# An antibody interface with an excinuclease ABC-like protein

The target is an excinuclease ABC-like protein, or possibly one domain of it. Its binding site spans strands bearing hydrophobic side chains, neighbouring helices and a glutamate-rich loop near the C-terminus.

Target sequence: MYFTYIIRCKDDSLYTGYTSNIVRRMNEHKLGINSKYTRAKGFEKLEVYFVTNTKSNAMKLEYYIKKLTRNKKLSIIKNPSILINLIDNKEDYIIGKEIEQLT

Starting antibody Fv: VH: QVQLVQSGAEVKKPGASVKVSCKASGYTSTQGTVNWVRQATGQGLEWMGWMALNSNIKGYAQKFQGRVTMTRNTSISTAYMELSSLRSEDTAVYYCARGTTSPGYYPGGGLEVWGQGTTVTVSS VL: QSVLTQPPSVSAAPGQKVTISCSGSSSDFAWLRMYWYQQLPGTAPKLLIYSSNKRPSGIPDRFSGSKSGTSATLGITGLQTGDEADYYCGTRDLSENYAVVFGGGTKLTVL

Backbone model:
Amino acid sequence: MYFTYIIRCKDDSLYTGYTSNIVRRMNEHKLGINSKYTRAKGFEKLEVYFVTNTKSNAMKLEYYIKKLTRNKKLSIIKNPSILINLIDNKEDYIIGKEIEQLT
Amino acid sequence: QVQLVQSGAEVKKPGASVKVSCKASGYTSTQGTVNWVRQATGQGLEWMGWMALNSNIKGYAQKFQGRVTMTRNTSISTAYMELSSLRSEDTAVYYCARGTTSPGYYPGGGLEVWGQGTTVTVSS
Amino acid sequence: QSVLTQPPSVSAAPGQKVTISCSGSSSDFAWLRMYWYQQLPGTAPKLLIYSSNKRPSGIPDRFSGSKSGTSATLGITGLQTGDEADYYCGTRDLSENYAVVFGGGTKLTVL
Repeated sequence: MYFTYIIRCKDDSLYTGYTSNIVRRMNEHKLGINSKYTRAKGFEKLEVYFVTNTKSNAMKLEYYIKKLTRNKKLSIIKNPSILINLIDNKEDYIIGKEIEQLT
Repeated sequence: QVQLVQSGAEVKKPGASVKVSCKASGYTSTQGTVNWVRQATGQGLEWMGWMALNSNIKGYAQKFQGRVTMTRNTSISTAYMELSSLRSEDTAVYYCARGTTSPGYYPGGGLEVWGQGTTVTVSS
Repeated sequence: QSVLTQPPSVSAAPGQKVTISCSGSSSDFAWLRMYWYQQLPGTAPKLLIYSSNKRPSGIPDRFSGSKSGTSATLGITGLQTGDEADYYCGTRDLSENYAVVFGGGTKLTVL
């Protein structure tokens, strides 16, 4: 399993990444470990994540999300199906729902 | 209003295979997952694996890897679980369960709708 | 190998309150939503609590859920004889093929 995610930082910035272990990676972001971005900006919450079977699919989705405007990223956070409906290989992903919201 | 209707009880010999069907009736959605869960008499719930309904994503419990195959036929709203190389310890009630059947994003990935169960008995 | 631990049984009189605990063996469970399922004798399980503390439509408010860290609690007030069932907590282990992990179950007896 691989995961592509968007997190919100304490300065309200958005960061996109991918991982093979979403819970471990969120703990690393929370502690400022192995991420210069969240060490500098502070971790606030996981906003959305997507699940796939391959590293390649997780990396493709990460690359796609990183090219989007902030407004489009915010729209995806509110309704993650927007992203799935925009990509050609939507059958290779599902929207993750298992991580508890921080607030 | 969604119901999951499973195929009938089966009696099998050790070494055989069983294929259980799970048909959705009423309002149906192409979103969410189908999970397969079994329960031996007097025992707890044991998850076997899952499959997404609108993607190619699936995962099997490591215990069943190599013996279980999960498939679907979306044109008839039916999911299938096949368990091969049956043993007496595979005697159980087998449930299908769907997560996330509502329009939009239902919070959490809980198992919202369950089939009635299919009793599989493996005896020599 | 993530484990959810529940007491094997609890009992209380009609009209009383009971709680059923669910403890996770891994710190990962602090991040994960918890679910509760009711299984009446001879029937399929039924979703009772989702997202740790929310009730599906049709579940009375005398059923409640909470979670703190790696521990979750199901509370039942105003116990009725019809509440006699097995109760399971559950979550997903995102490190194990998105596996569903169930607790061992708790048998509730209404005396």

All structures and outcomes are computed predictions, with no laboratory measurement behind them. Numbering is sequential along each chain; antibody residues are marked VH or VL, and unmarked residues belong to the target. Each mutant is made from, and compared with, the working design, the best found so far. Mutations carry forward only where stated.

## The CDR3 loops

The first mutant is VH Y105W + VL R92Q + VL Y98N. Originally, VH Tyr105 rests on Ser81, VL Arg92 forms a salt bridge with Glu98, and VL Tyr98 lies against Phe3, Val51 and Glu98. The mutant is predicted to perform worse than the working design. It has no reliable pose, although losing a charge pair and an aromatic contact is a plausible cause.

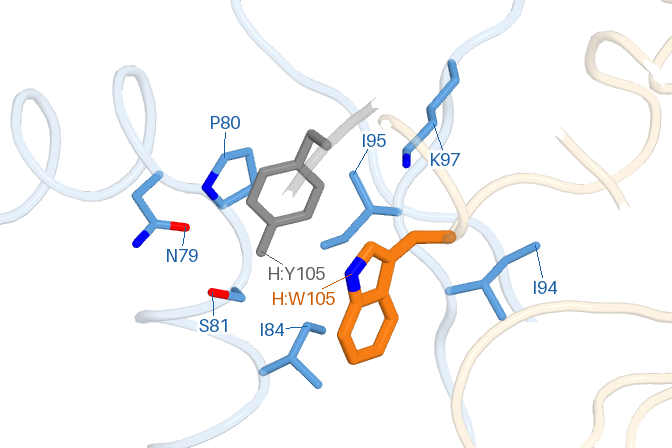
VH Y105W is overlaid near Ser81, Ile84 and Ile95, with the old side chain gray, the new one orange and target residues blue. The close-ups each come from a single predicted structure, whose polar contacts are dashed; the description keeps to bonds found in a majority of the models.

VH Y105N + VL N97D + VL Y98V replaces the same tyrosines along with VL Asn97, which grazes Met1. Predicted affinity is reduced. The binder cannot be placed with confidence; removal of the aromatic rings may be responsible.

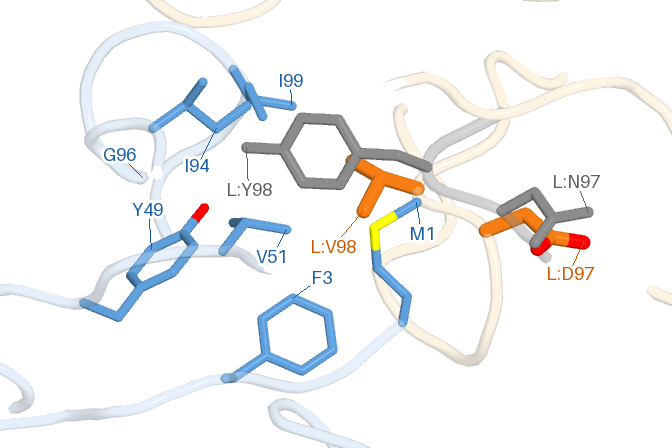
VL Y98V and VL N97D are shown with Met1, Phe3, Tyr49 and Val51.

In VH T100E + VL D28W + VL Y98K, VL Tyr98 changes alongside VH Thr100, which has no steady contact, and VL Asp28, which touches Val23. Carrying these mutations, the binder is expected to be impaired, and its pose is uncertain. All three mutants so far remove VL Tyr98, suggesting, without isolating the effect, that its ring suits the hydrophobic patch at Phe3 and Val51.

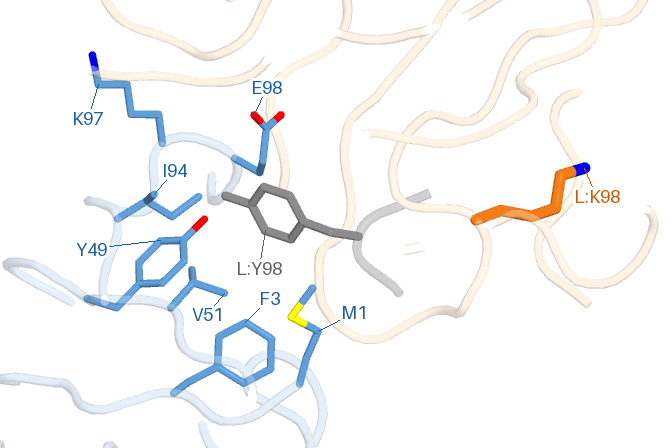
VL Y98K is overlaid beside Phe3, Val51 and Glu98.

## CDR-H2 and the light-chain rim

VH W50S removes an indole that lies against Met1 and Ile94. The modelled binder holds the target more loosely than the working design does. No dependable pose emerges, but serine is probably too small and polar to cover these hydrophobic side chains.

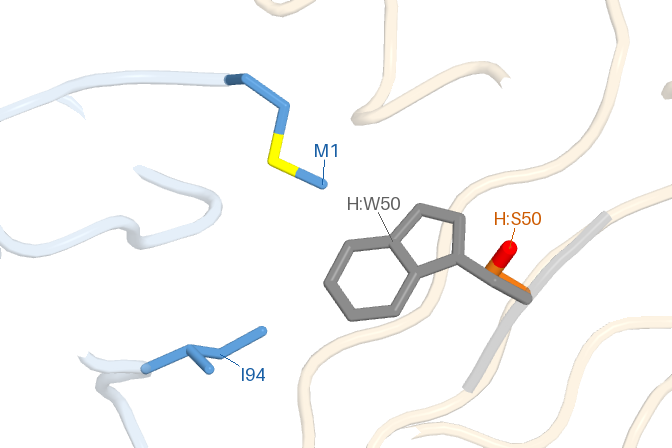
VH W50S is shown with Met1 and Ile94.

VH N56R alters an asparagine whose backbone hydrogen-bonds to that of Glu91. The prediction is an improvement, and the mutation is kept. VH Arg56 preserves the backbone bond and adds salt bridges to Glu91 and Asp92, while VL Trp31 gains contact with Gln101. The likely benefit is a long, positively charged side chain reaching adjacent carboxylates.

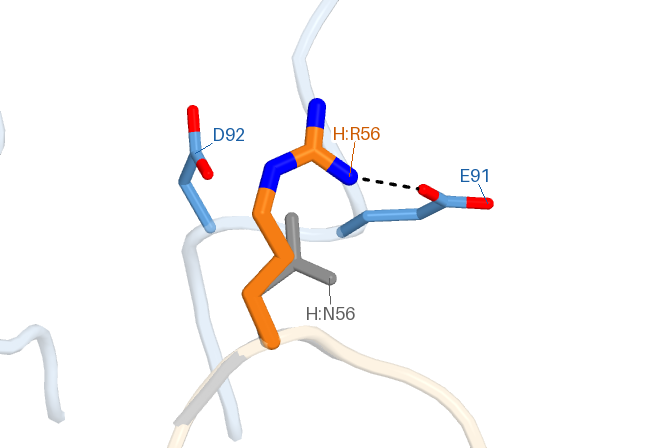
VH N56R is shown with Glu91 and Asp92.

VL L32S + VL S95R + VL N97S changes residues with only glancing contacts: VL Leu32 with Val23, Glu98 and Glu100, VL Ser95 with Asn21, and VL Asn97 with Met1. With these mutations introduced, computed affinity falls. The replacements remain peripheral, but VL Trp31 leaves Phe43 while gaining Leu102, VL Arg33 loses its bond to the Lys97 backbone, and VH Ile57 leaves Met1. The cost therefore seems indirect.

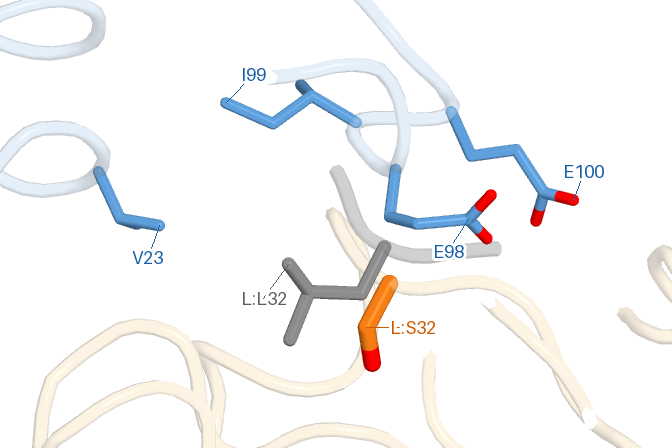
VL L32S is shown with Val23, Glu98, Ile99 and Glu100.

## The heavy-chain loops around Ile94

The next mutant is VH S29F + VH I57Y + VH Y105W. VH Ile57 contacts Met1, Thr52, Asn53 and Asp92 through Ile94, whereas VH Ser29 and, at this stage, VH Tyr105 have no steady partner. This form is predicted to perform better and becomes the working design.

The pose shifts. VH Trp105 covers much of the surface formerly held by VH Ile57 and hydrogen-bonds to the Glu91 backbone, which VH Arg56 releases. VH Tyr57 touches only Asn53, and VH Phe29 makes no lasting contact. Burial of the indole may drive the gain, although the same mutation did not rescue the first mutant.

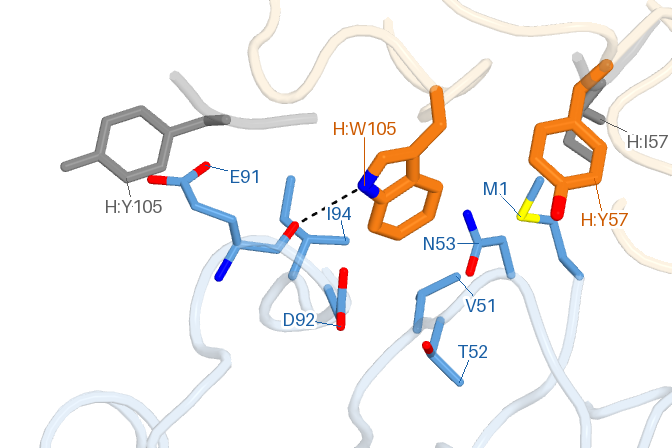
VH I57Y and VH Y105W are overlaid near Met1, Asn53, Glu91 and Ile94.

VH R56N + VH T100E + VH P107V changes VH Pro107, now resting on Met1, and two residues currently without stable contacts. Predicted affinity is sharply reduced. With no trustworthy pose, the contacts cannot explain the size of the loss.

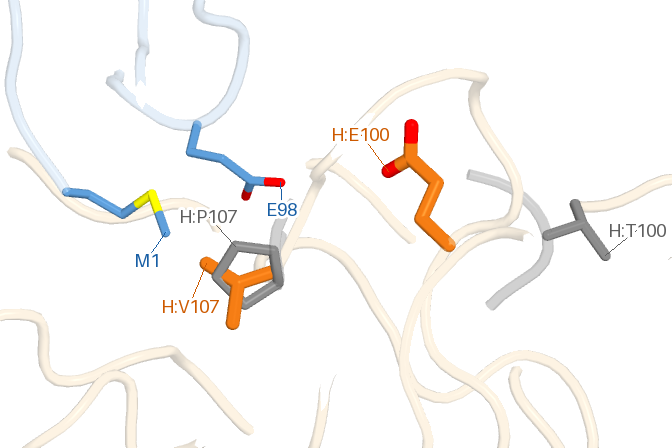
VH P107V and VH T100E are overlaid near Met1 and Glu98.

VH Y106L replaces a ring lying against Val51 and Ile94. Carrying it, the binder is severely impaired in predicted binding. Leucine reaches the same partners, but VH Pro107 leaves Met1 and VL Arg33 loses its backbone bond to Glu98, while new light-chain contacts form at Val23 and Asn27. Hydrophobicity alone appears insufficient; the ring's shape may help seat the surrounding loops.

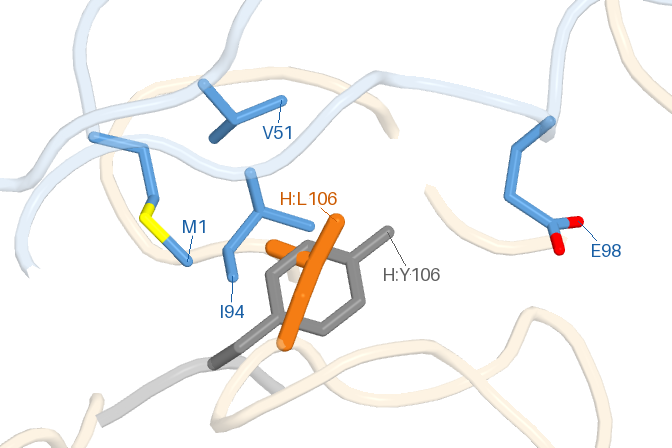
VH Y106L is shown with Met1, Val51, Ile94 and Glu98.

## The acidic loop and the helix around Val23

In VH G109K + VL L32H + VL Y98N, the original VH Gly109 bonds to Glu98 through its backbone, VL Leu32 skims Val23 and the acidic loop, and VL Tyr98 contacts Met1 and Phe3. The binder is expected to hold the target far more loosely. Its placement is unresolved; crowding at the glycine position and loss of the tyrosine ring are both possible causes.

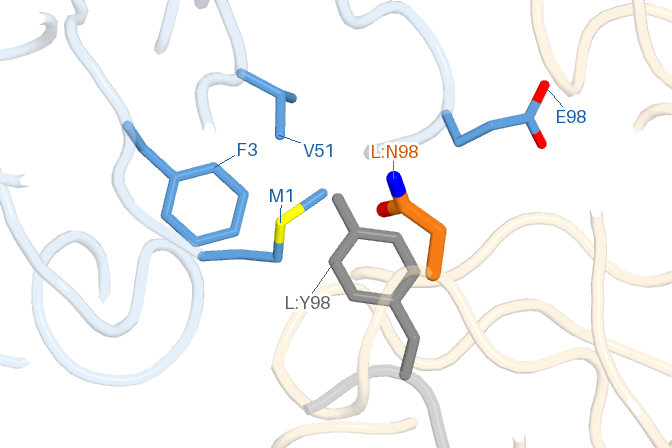
VL Y98N is shown with Met1, Phe3, Val51 and Glu98.

VL A30V + VL W31K + VL S95N replaces a tryptophan that contacts Val23, Met26, Phe43, Ile99 and Leu102 and hydrogen-bonds to Asn27 and the Glu100 backbone. VL Ala30 grazes Glu100 and Leu102, and VL Ser95 bonds to Asn21. The prediction is a large impairment, with no credible pose. A flexible, charged lysine probably cannot replace the broad indole on this largely nonpolar surface, though the other mutations may contribute.

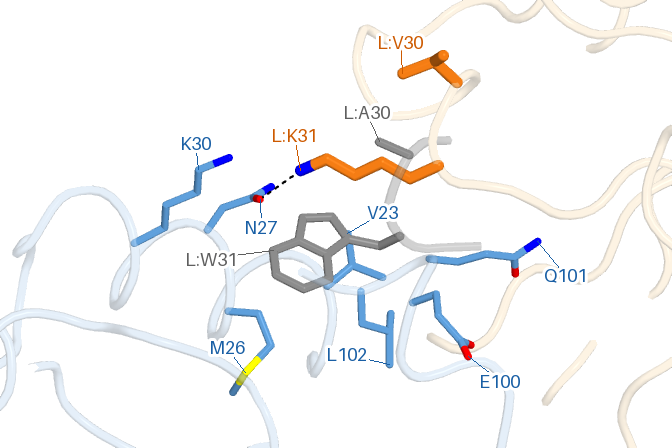
VL W31K and VL A30V are shown with Val23, Met26, Asn27 and Leu102.

VH S102Y + VL A30K + VL S95H changes the same VL alanine and serine, together with VH Ser102, which brushes Ile94. With these introduced, modelled affinity falls. Each new side chain nevertheless finds a partner: VH Tyr102 meets Lys97, VL Lys30 meets Leu102, and VL His95 keeps the Asn21 bond. Contacts of VH Pro107 with Met1, VL Asp28 with Asn27 and VL Leu94 with Ile22 disappear, suggesting that bulk at the rim disturbs the existing fit.

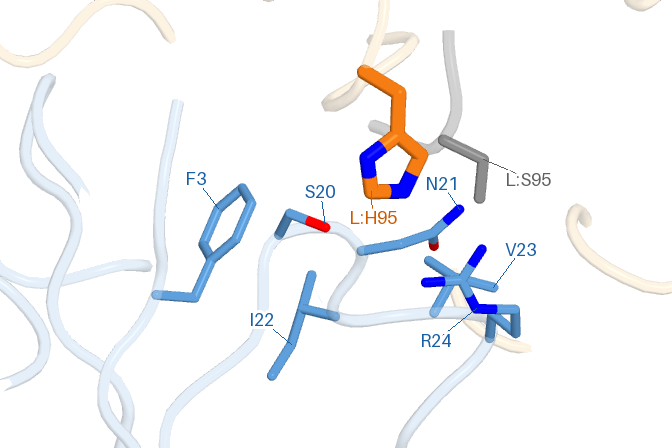
VL S95H is shown with Asn21, Ile22 and Val23.

## The target strands and their flanks

VH Y57V + VH P107V + VL M34F alters residues that respectively touch Asn53, rest on Met1 and graze Glu100. This form is predicted to perform far better, and all three mutations enter the working design.

VH Val57 sits against Val51, Thr52, Tyr93 and Ile94. VH Val107 contacts Ile94 and makes backbone hydrogen bonds with Ile95 and Lys97, while VH Trp105 moves to Ile84, Lys90 and Ile95. VL Phe34 has no steady contact. Unlike proline, valine has a backbone NH and favors extended conformations, which may let CDR-H3 pair with the target strand. However, VH P107V also appeared in a mutant predicted to be much weaker, so any benefit seems to depend on context.

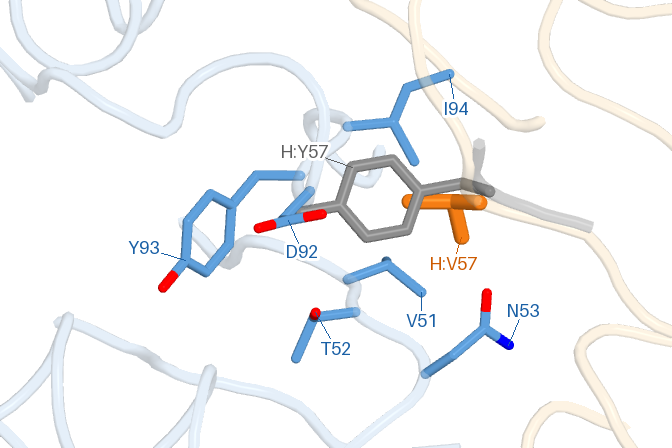
VH Y57V is overlaid beside Val51, Thr52, Tyr93 and Ile94.

VL L32K changes only the leucine that skims Val23 and Glu98 through Glu100. Predicted affinity is reduced. The lysine merely grazes Glu100, forming no salt bridge, and VL Trp31 loses contact with Lys30. The leucine may help position CDR-L1, consistent with the earlier mutants carrying serine or histidine here.

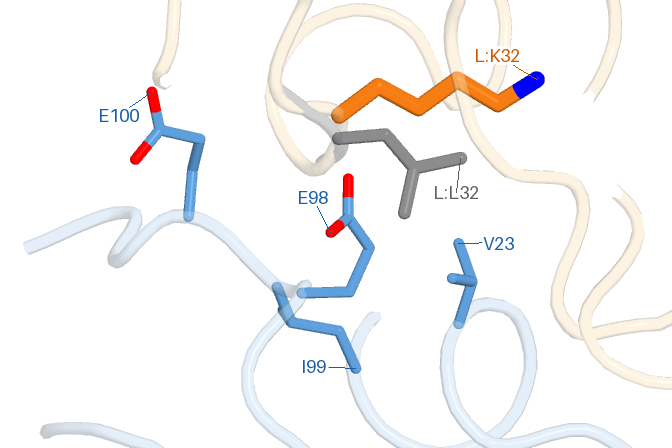
VL L32K is shown with Val23, Glu98, Ile99 and Glu100.

VH R56G + VH W105I + VL R33G shortens three side chains. VH Arg56 again pairs with Glu91 and Asp92, VH Trp105 covers Ile84, Lys90 and Ile95, and VL Arg33 lies against Glu100. Carrying these mutations, the binder is predicted to be greatly impaired. VH Ile105 retains Ile84 and Ile95 but not Lys90, and the glycines make little or no contact. Lost charge complementarity and a smaller hydrophobic surface may both contribute.

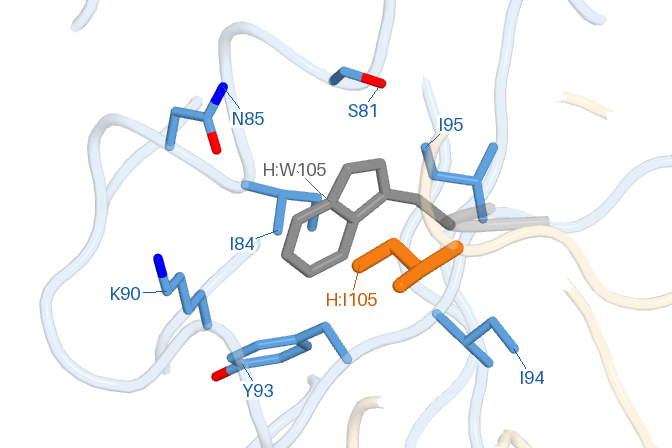
VH W105I is shown with Ile84, Lys90 and Ile95.

In VH V57F + VH Y106F + VH G109R, the valine starts against Val51, Thr52, Tyr93 and Ile94, the tyrosine against Ile95 and Lys97, and the glycine bonded to Glu98. The modelled binder holds the target far more loosely. VH Phe57 loses Val51 while gaining Asn53 and Asp92, VH Phe106 loses Lys97, and VH Arg109 finds no stable partner. Hydrogen bonds from VH Ser55, VH Arg56 and VH Lys58 also vanish, suggesting that added bulk displaces the heavy-chain loops.

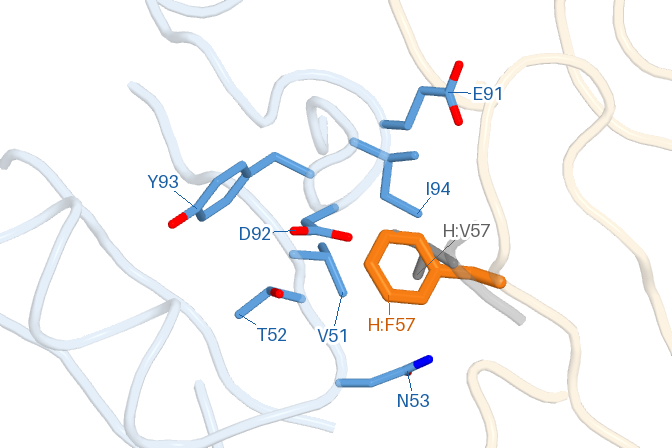
VH V57F is shown with Val51, Asn53, Asp92 and Ile94.

VH K58H + VH Y106K + VL Y98F alters VH Lys58, whose backbone bonds to Asn53, and VH Tyr106 on Ile95 and Lys97. It also changes VL Tyr98, which now supplements its packing around Phe3 with hydrogen bonds to Tyr49 and the Lys97 backbone. A large impairment is predicted, and the pose is undetermined. Phenylalanine lacks the bonding hydroxyl, and VH Lys106 could repel Lys97, but neither effect is isolated.

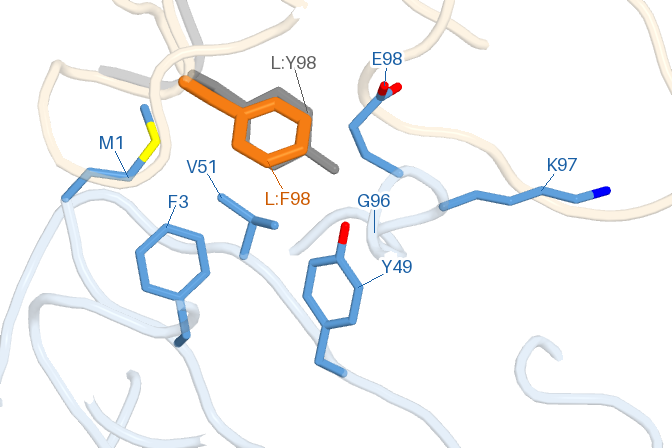
VL Y98F is overlaid near Phe3, Tyr49 and Lys97.

VH R56N + VH V57L + VH V107P replaces the arginine paired with Glu91 and Asp92 and both valines lying against the strands. With these introduced, computed affinity falls steeply. VH Asn56 keeps only the backbone bond, and VH Pro107 touches Ile94 without bonding to Ile95 or Lys97. Because VH Leu57 retains the valine's partners, the missing salt bridges and backbone pairing are the likelier causes.

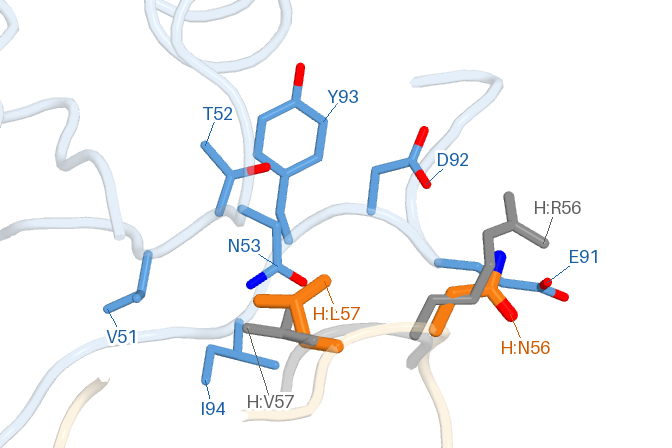
VH V57L and VH R56N are shown with Val51, Glu91, Asp92 and Ile94.

## The interface as a whole

The best design carries VH S29F + VH N56R + VH I57V + VH Y105W + VH P107V + VL M34F. Its interface is confidently modelled, and it is predicted to bind far better than the starting Fv.

Final sequence: VH: QVQLVQSGAEVKKPGASVKVSCKASGYTFTQGTVNWVRQATGQGLEWMGWMALNSRVKGYAQKFQGRVTMTRNTSISTAYMELSSLRSEDTAVYYCARGTTSPGWYVGGGLEVWGQGTTVTVSS VL: QSVLTQPPSVSAAPGQKVTISCSGSSSDFAWLRFYWYQQLPGTAPKLLIYSSNKRPSGIPDRFSGSKSGTSATLGITGLQTGDEADYYCGTRDLSENYAVVFGGGTKLTVL

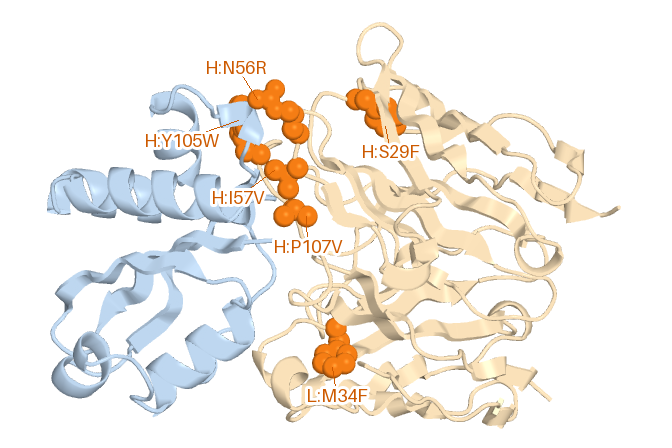
The final complex is shown with the target pale blue, the binder pale orange and side chains that differ from the start as orange spheres.

On the heavy chain, the predictions favor arginine at VH 56 opposite Glu91 and Asp92, tryptophan at VH 50 over Met1 and Ile94, and tyrosine at VH 106, each supported by a single mutation. They also favor a compact hydrophobic residue at VH 57, tryptophan at VH 105 and a valine at VH 107 whose backbone can pair with the target, although these changed only in combinations.

On the light chain, the favored arrangement has tryptophan at VL 31 against the Val23 helix, leucine beside it at VL 32, and tyrosine at VL 98 supplying both ring and hydroxyl. VL Arg92, VL Tyr35 and the backbone of VH Gly109 engage Glu98, while VL Arg33 and VL Lys67 meet Glu100.

The predictions argue against exchanging these aromatics for small or charged residues, restoring proline at VH 107, enlarging VH Gly109 or crowding the rim. Added positive charge appears useful where it reaches a carboxylate, and mere proximity to the acidic loop does not seem enough.